Mutations in a minibinder against adenosylcobinamide kinase

The target was adenosylcobinamide kinase from a Nitrospinota bacterium.

Target sequence, possibly one domain of the protein: MKGAKILVTGGVKSGKSDYALERGARVDGEKIFLATAQARDEEMKARIENHRKERPAEWRTLEEPFKVADALNRRKTGVFIIDCLTIWTSNHLEVSDDDVFQSQSLLLAEAVGNFGGTAILVTNEVGLGIIPADAASRKYGRWLGSLNRQIAAVCDEVVLMVAGQPVFIKRGI

Starting binder, 78 residues: MSEEKQFAEVLSKFKTFIAKKSDEELEELAAMDLEDFIELMKSDPLFKKYNFTLSAYEIMYIVFMEKVESEIFRRRHQ

All structures, and every verdict on whether a mutation helped, harmed or maintained binding, were computed rather than measured.

The first mutant combined Ala56Val and Phe73Tyr in binder helix 4. The backbone of Ala56 had hydrogen-bonded to target Ser137, and Phe73 had rested against target Leu21 and Phe33. Owing to the pair, the complex was predicted to weaken, so the starting design remained the baseline. Val56 kept the bond and reached target Asp134, while Tyr73 lost Leu21. A hydroxyl may have suited that hydrophobic patch poorly, or the branched valine may have strained the helix.

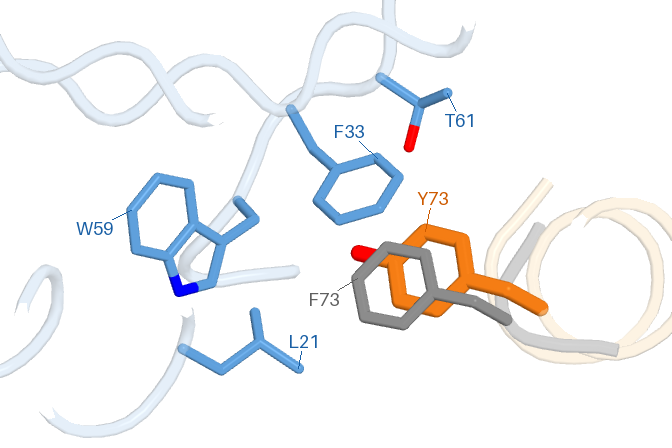
Phe73Tyr near target Leu21 and Phe33, with the old side chain in gray, the new one in orange and target residues in blue. The close-ups each come from a single predicted structure, whose polar contacts are dashed; the text counts only contacts that most of the models share.

Gln replaced Lys in helix 1 (Lys15Gln), alongside Arg74Ile in helix 4. Lys15 had hydrogen-bonded to target Gln38, and Arg74 had formed a salt bridge with target Glu63. Introduced into the binder, these mutations gave a greatly improved predicted affinity, and both entered the baseline. Gln15 only grazed the target, Ile74 settled against target Thr61, and binder Ser55 gained hydrogen bonds to target Ala133 and Asp134. The surface around Thr61 may have preferred a compact hydrophobic group to a flexible charged one.

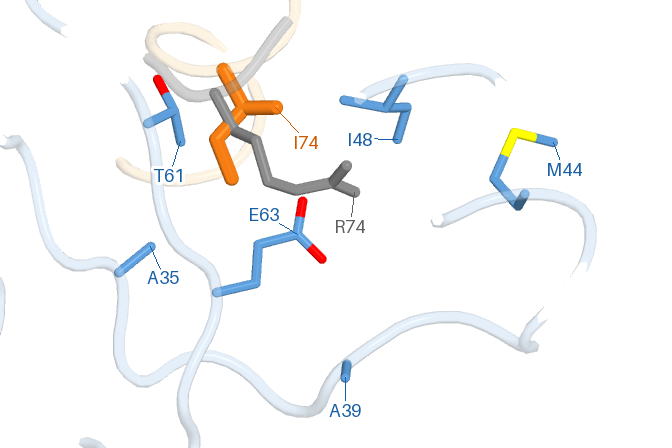
Arg74Ile among target Ala35, Ile48, Thr61 and Glu63.

Ala19Ile in helix 1 came with Lys67Pro in helix 4. Ala19 had brushed target Arg40, and Lys67 had lain against target Ile87. Given these mutations, modelled binding dropped sharply, and they were discarded. Ile19 met target Ala39 and Arg40, and Pro67 still touched Ile87. Proline lacks the amide hydrogen that a helix relies on, so a disturbed helix 4 was the likely cause.

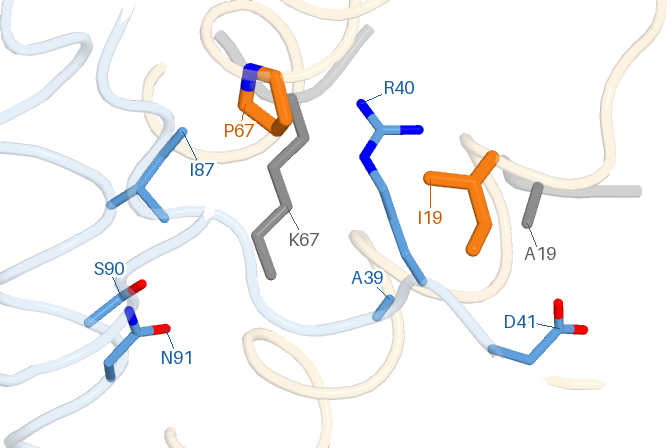
Ala19Ile and Lys67Pro with target Ala39, Arg40 and Ile87.

Ala30Asp in helix 2 was paired with Glu66Trp in helix 4. Ala30 had just reached target Lys13. Glu66 had formed a salt bridge with target Lys16 and nestled against target Cys84, Thr86 and Ile87, close to the like-charged Asp83. For this mutant, predicted affinity declined steeply, and the baseline stood. The binder could not be placed reliably, so its new contacts were unknown. Plausibly, a bulky neutral ring could not replace the carboxylate.

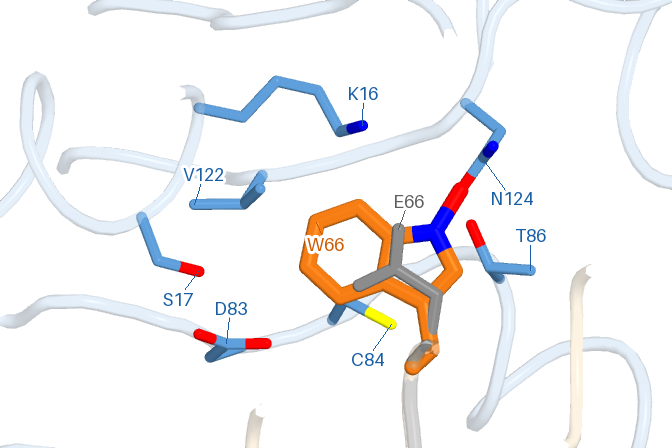
Glu66Trp with target Lys16, Asp83, Cys84 and Thr86.

Gln15Lys restored the binder's original lysine, together with Lys67Met. Gln15 had skimmed target Ala37 and Gln38, and Lys67 had leaned on target Ile87. The mutant's computed affinity seemed about the same as that of the baseline, which was kept. Lys15 hydrogen-bonded to target Asn91 and formed a salt bridge with target Glu94, while Met67 retained Ile87. Since the lysine returned at no evident cost, Arg74Ile probably drove the earlier gain, although it was never tested alone.

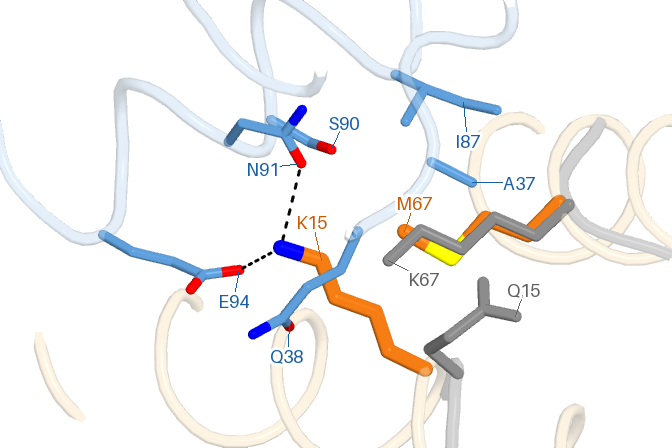
Gln15Lys and Lys67Met with target Gln38, Ile87, Asn91 and Glu94.

Ala8Phe in helix 1 accompanied Glu66Phe. Ala8 had touched target Leu93 and Glu94, and Glu66 had paired with target Lys16. Owing to these mutations, the modelled complex weakened greatly, and neither was kept. Phe8 held only Leu93. Phe66 fitted against the glutamate's former neighbors and target Thr123 and Asn124, but without a salt bridge. Added packing apparently could not replace the charge, though bulk at position 8 may also have hurt.

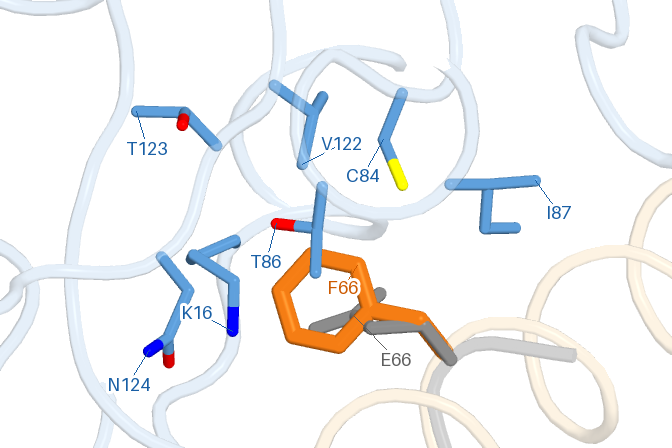
Glu66Phe among target Lys16, Cys84, Thr86, Ile87 and Asn124.

Glu4Val in helix 1 was tried with Phe73Leu. Glu4 had contacted target Ala135 and Ala136 and formed a salt bridge with target Lys139, while Phe73 had touched target Leu21, Phe33 and Trp59. Introduced into the binder, the pair left predicted affinity roughly conserved and was not adopted. Val4 kept both alanines but lost the salt bridge, and Leu73 kept only Phe33. Neither that bridge nor the aromatic ring therefore appeared essential.

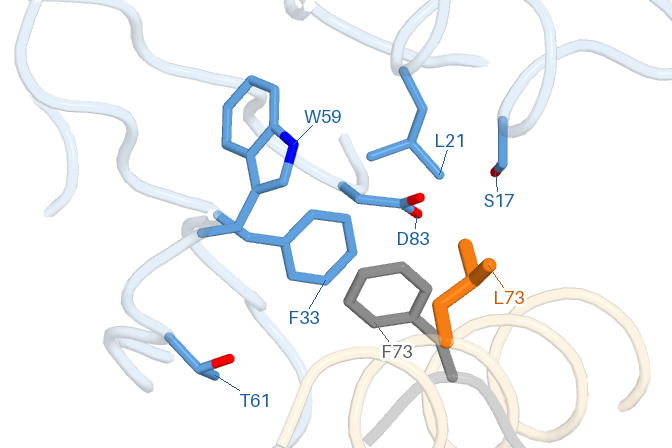
Phe73Leu near target Leu21, Phe33 and Trp59.

Phe7Ile in helix 1 was combined with Glu58Gln in helix 4. Phe7 had sat against target Leu93 and Ala136, and Glu58 against target Ile130. Binding, given these mutations, was predicted to drop, so the baseline stayed. Gln58 preserved its contact, but Ile7 lost Leu93 and scarcely reached target Asp134 and Ala136. Isoleucine was probably too short to fill the space left by the ring.

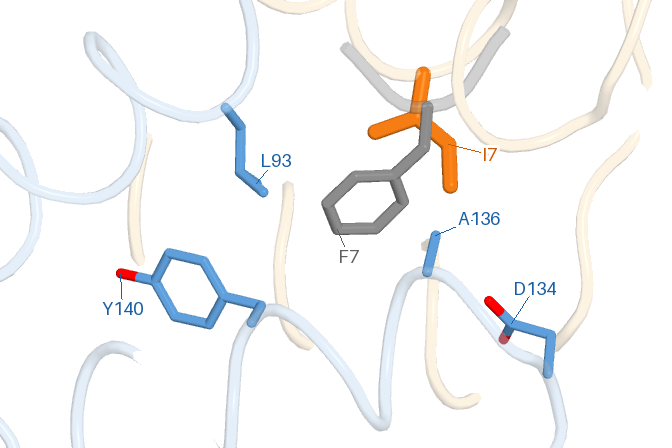
Phe7Ile near target Leu93, Asp134 and Ala136.

Another mutant carried Ala19Glu and Glu66Asp. Ala19 had made marginal contact with target Arg40, and Glu66 had held the salt bridge to target Lys16. For this mutant, computed affinity held about steady, and the baseline was unchanged. Glu19 formed a salt bridge with Arg40, while Asp66 kept the one with Lys16 and hydrogen-bonded to target Thr86. Charge seemed to matter more than length at position 66, unless the new bridge masked a loss.

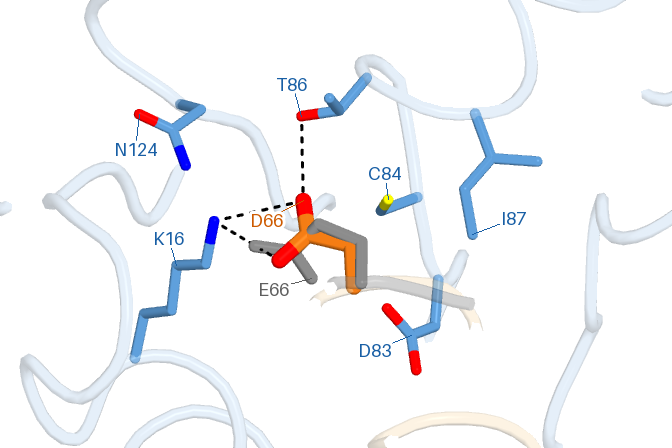
Glu66Asp with target Lys16, Asp83 and Thr86.

Gln15Asn came with Thr53Lys, in the loop before helix 4. Gln15 had lightly touched target Ala37 and Gln38, and Thr53 had contacted target Ala133 and hydrogen-bonded to target Asp134. Predicted affinity appeared to match the baseline's, and neither mutation was carried forward. Asn15 rested on Gln38, and Lys53 kept only Ala133. The backbone of binder Ala56 now bonded to Asp134, so rearranged hydrogen bonds may have compensated.

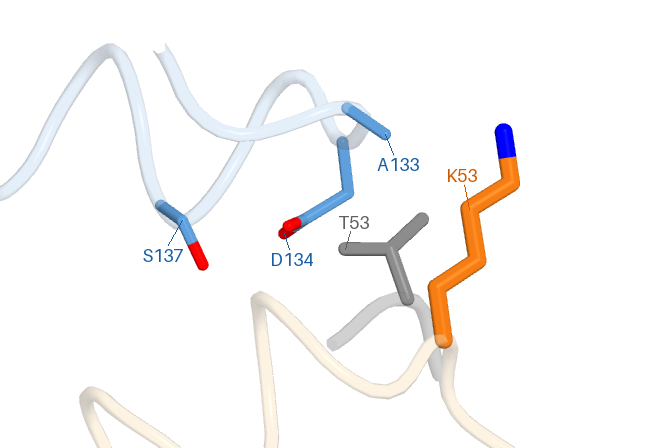
Thr53Lys beside target Ala133, Asp134 and Ser137.

Ala8Met was paired with Tyr61Trp in helix 4. Ala8 had lain against target Leu93 and Glu94, and Tyr61 against target Val12. With both mutations, the complex was expected to stay about as strong as before, and the baseline was retained. Met8 touched only Leu93, and Trp61 stayed on Val12. The larger side chains found no new partners, which may explain the lack of benefit.

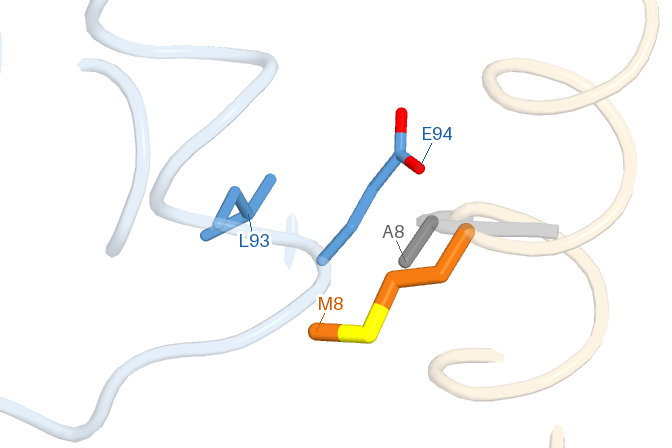
Ala8Met beside target Leu93 and Glu94.

Glu4Phe and Glu58Trp exchanged two binder acids for aromatics. Glu4 had paired with target Lys139, and Glu58 had rested on target Ile130. Introduced together, they severely compromised predicted affinity and were dropped. Phe4 touched target Leu93, Ala136 and Lys139 without the salt bridge, Trp58 made no stable contact, and binder Ile59 also lost Ile130. Because the bridge had seemed dispensable earlier, poor accommodation of one or both rings was the likelier cause.

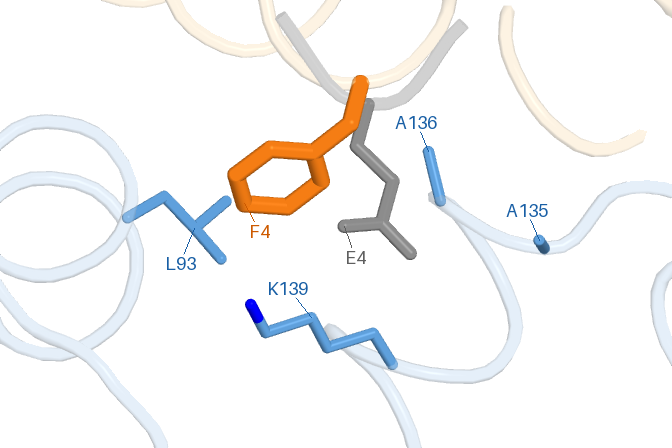
Glu4Phe among target Leu93, Ala135, Ala136 and Lys139.

Glu4Asn was tried with Ala56Lys. Glu4 had engaged target Ala135, Ala136 and Lys139, and the Ala56 backbone had bonded to target Ser137. Given this pair, computed binding fell, and the baseline stood. Asn4 barely reached Ala136, and Lys56 gained a salt bridge with target Asp134 but lost the backbone bond. The new charge pair apparently did not make up for those losses.

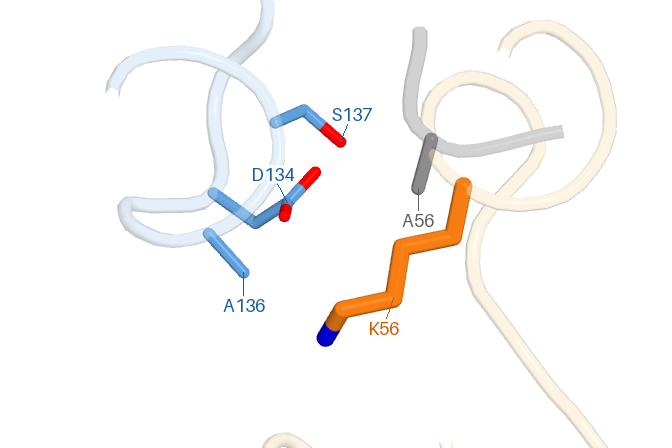
Ala56Lys near target Asp134, Ala136 and Ser137.

Ser70Ile in helix 4 accompanied Gln78Trp at the binder's C-terminus. Ser70 had grazed target Ala35, Ala37 and Asp83, and Gln78 had skimmed target Ile48, His51, Arg52 and Arg55. For this mutant, predicted affinity held roughly steady, and it was set aside. Ile70 pressed on Asp83 and Trp78 on His51, while binder Ala31 lost its backbone hydrogen bond to target Lys13. Gains and losses may have cancelled.

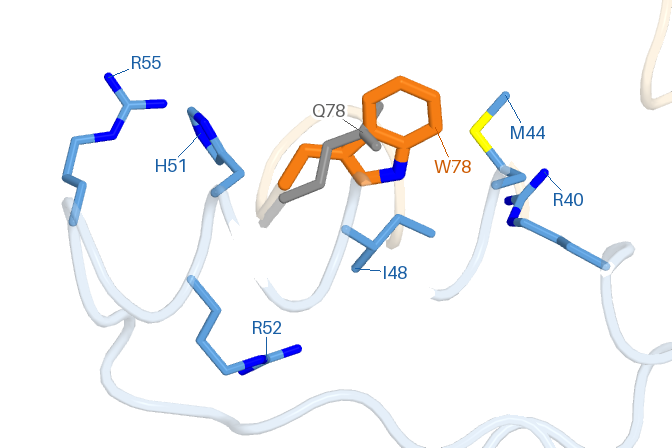
Gln78Trp near target Ile48, His51, Arg52 and Arg55.

Glu4Ile and Glu66Leu replaced the binder's salt-bridge partners for target Lys139 and Lys16, respectively. The mutant's modelled affinity was far lower than the baseline's, and it was discarded. Both new side chains kept the old packing but lost the charge pairing. As the similar Glu4Val had been tolerated, the missing carboxylate at position 66 was the probable cause.

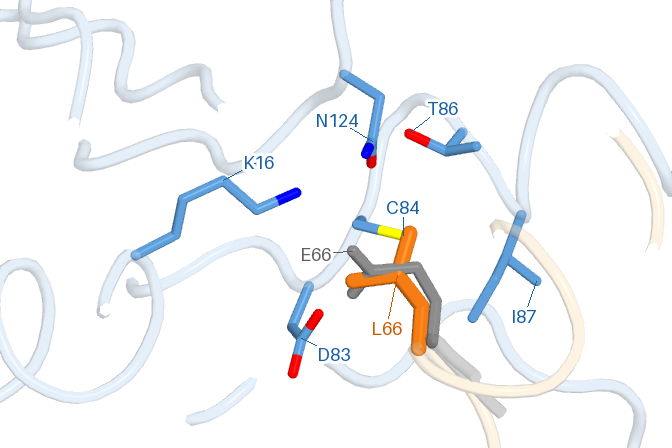
Glu66Leu among target Lys16, Cys84, Thr86 and Ile87.

Glu3Asp and Leu11Lys both lay in helix 1. Glu3 had sat near the like-charged target Asp134, and Leu11 against target Ser90. Owing to these mutations, the complex was predicted to weaken, and the baseline remained. Asp3 stayed near Asp134, and Lys11 added a hydrogen bond to target Asn91, but binder Glu4 lost target Ala135 and Ala136, and binder Phe7 lost target Leu93. Helix 1 may have shifted into a poorer fit.

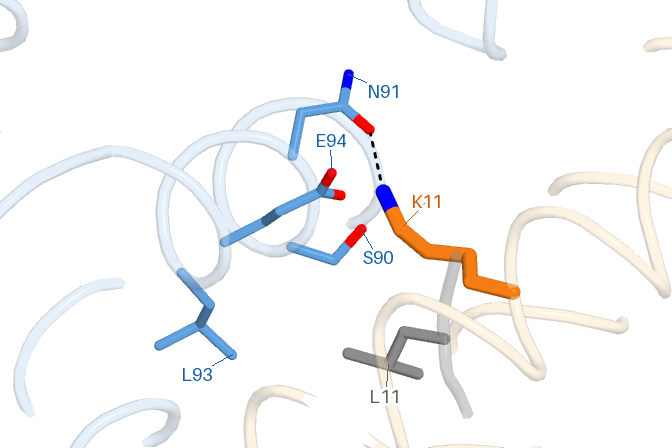
Leu11Lys near target Ser90, Asn91 and Leu93.

Ala19Ile returned, this time with His77Asn at the end of helix 4. Ala19 had brushed target Arg40, and His77 had made no lasting contact. Introduced into the binder, the pair improved predicted affinity, and both joined the baseline. Ile19 only grazed Arg40, as Asn77 did target Ala57 and Trp59, so the contacts did not explain the gain. The result did support blaming the proline for the earlier loss with Ala19Ile and Lys67Pro.

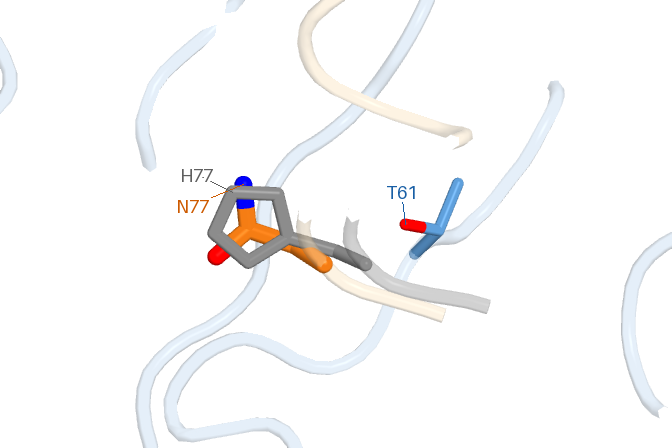
His77Asn with target Thr61.

Val63Ala and Ile74Trp both altered helix 4. Val63 had fitted against target Ser90 and Tyr140, and Ile74 against target Phe33 and Thr61. Given these mutations, predicted binding dropped steeply, and neither was kept. Ala63 hardly reached Tyr140, Trp74 added target Ile48, and binder Met32 and Ala56 lost their backbone hydrogen bonds to the target. A cavity at position 63, crowding at 74, or both may have unseated the binder.

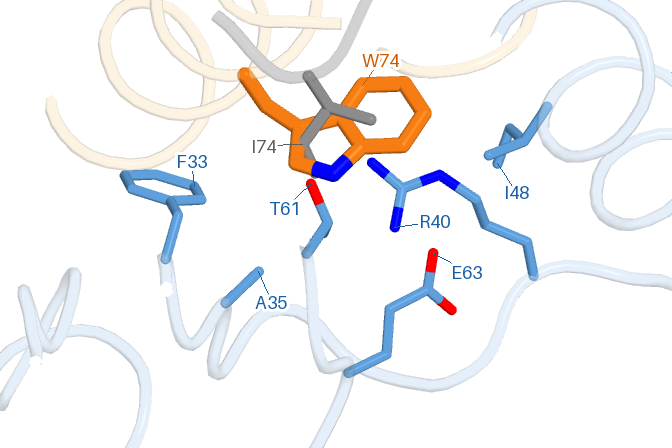
Ile74Trp among target Phe33, Ile48 and Thr61.

The best design carried Lys15Gln, Ala19Ile, Arg74Ile and His77Asn. It was predicted to bind far better than the starting binder, with a confidently modelled interface.

Final sequence: MSEEKQFAEVLSKFQTFIIKKSDEELEELAAMDLEDFIELMKSDPLFKKYNFTLSAYEIMYIVFMEKVESEIFIRRNQ

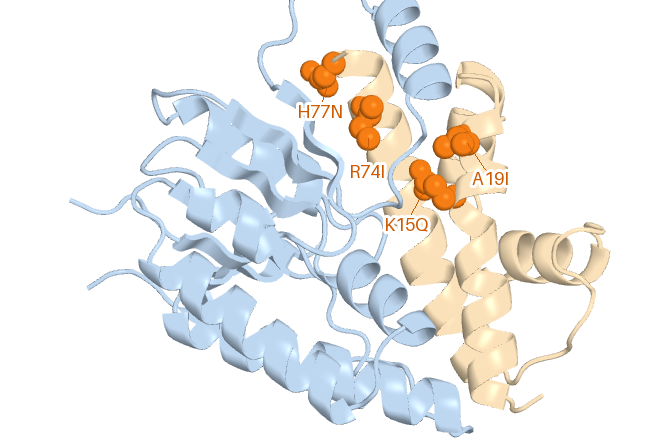
The whole final complex, with the target in pale blue, the binder in pale orange and side chains that differ from the start as orange spheres.

Overall, the predictions favored an interface carried by binder helix 4 and supported by helix 1, although mutations always came in pairs, so the roles of single positions were inferred. The clearest preference was for an acid at binder position 66, facing target Lys16. The better designs also had Phe7 against target Leu93 and Ala136, Leu at position 11, Val63 against target Ser90 and Tyr140, and a compact hydrophobic Ile74 against target Phe33 and Thr61. Binder position 73 accepted Phe or Leu, while the small Ser55 and Ala56 supplied hydrogen bonds to the target stretch from Ala133 to Ser137. Binder Ile19 and Asn77 were favored together, for no evident structural reason.

The predictions argued against hydrophobic replacements at binder position 66, proline within helix 4, smaller side chains at 7 or 63, larger ones at 56, lysine at 11, and tryptophan at 58 or 74. No mutant that added a salt bridge at a mutated position improved predicted binding.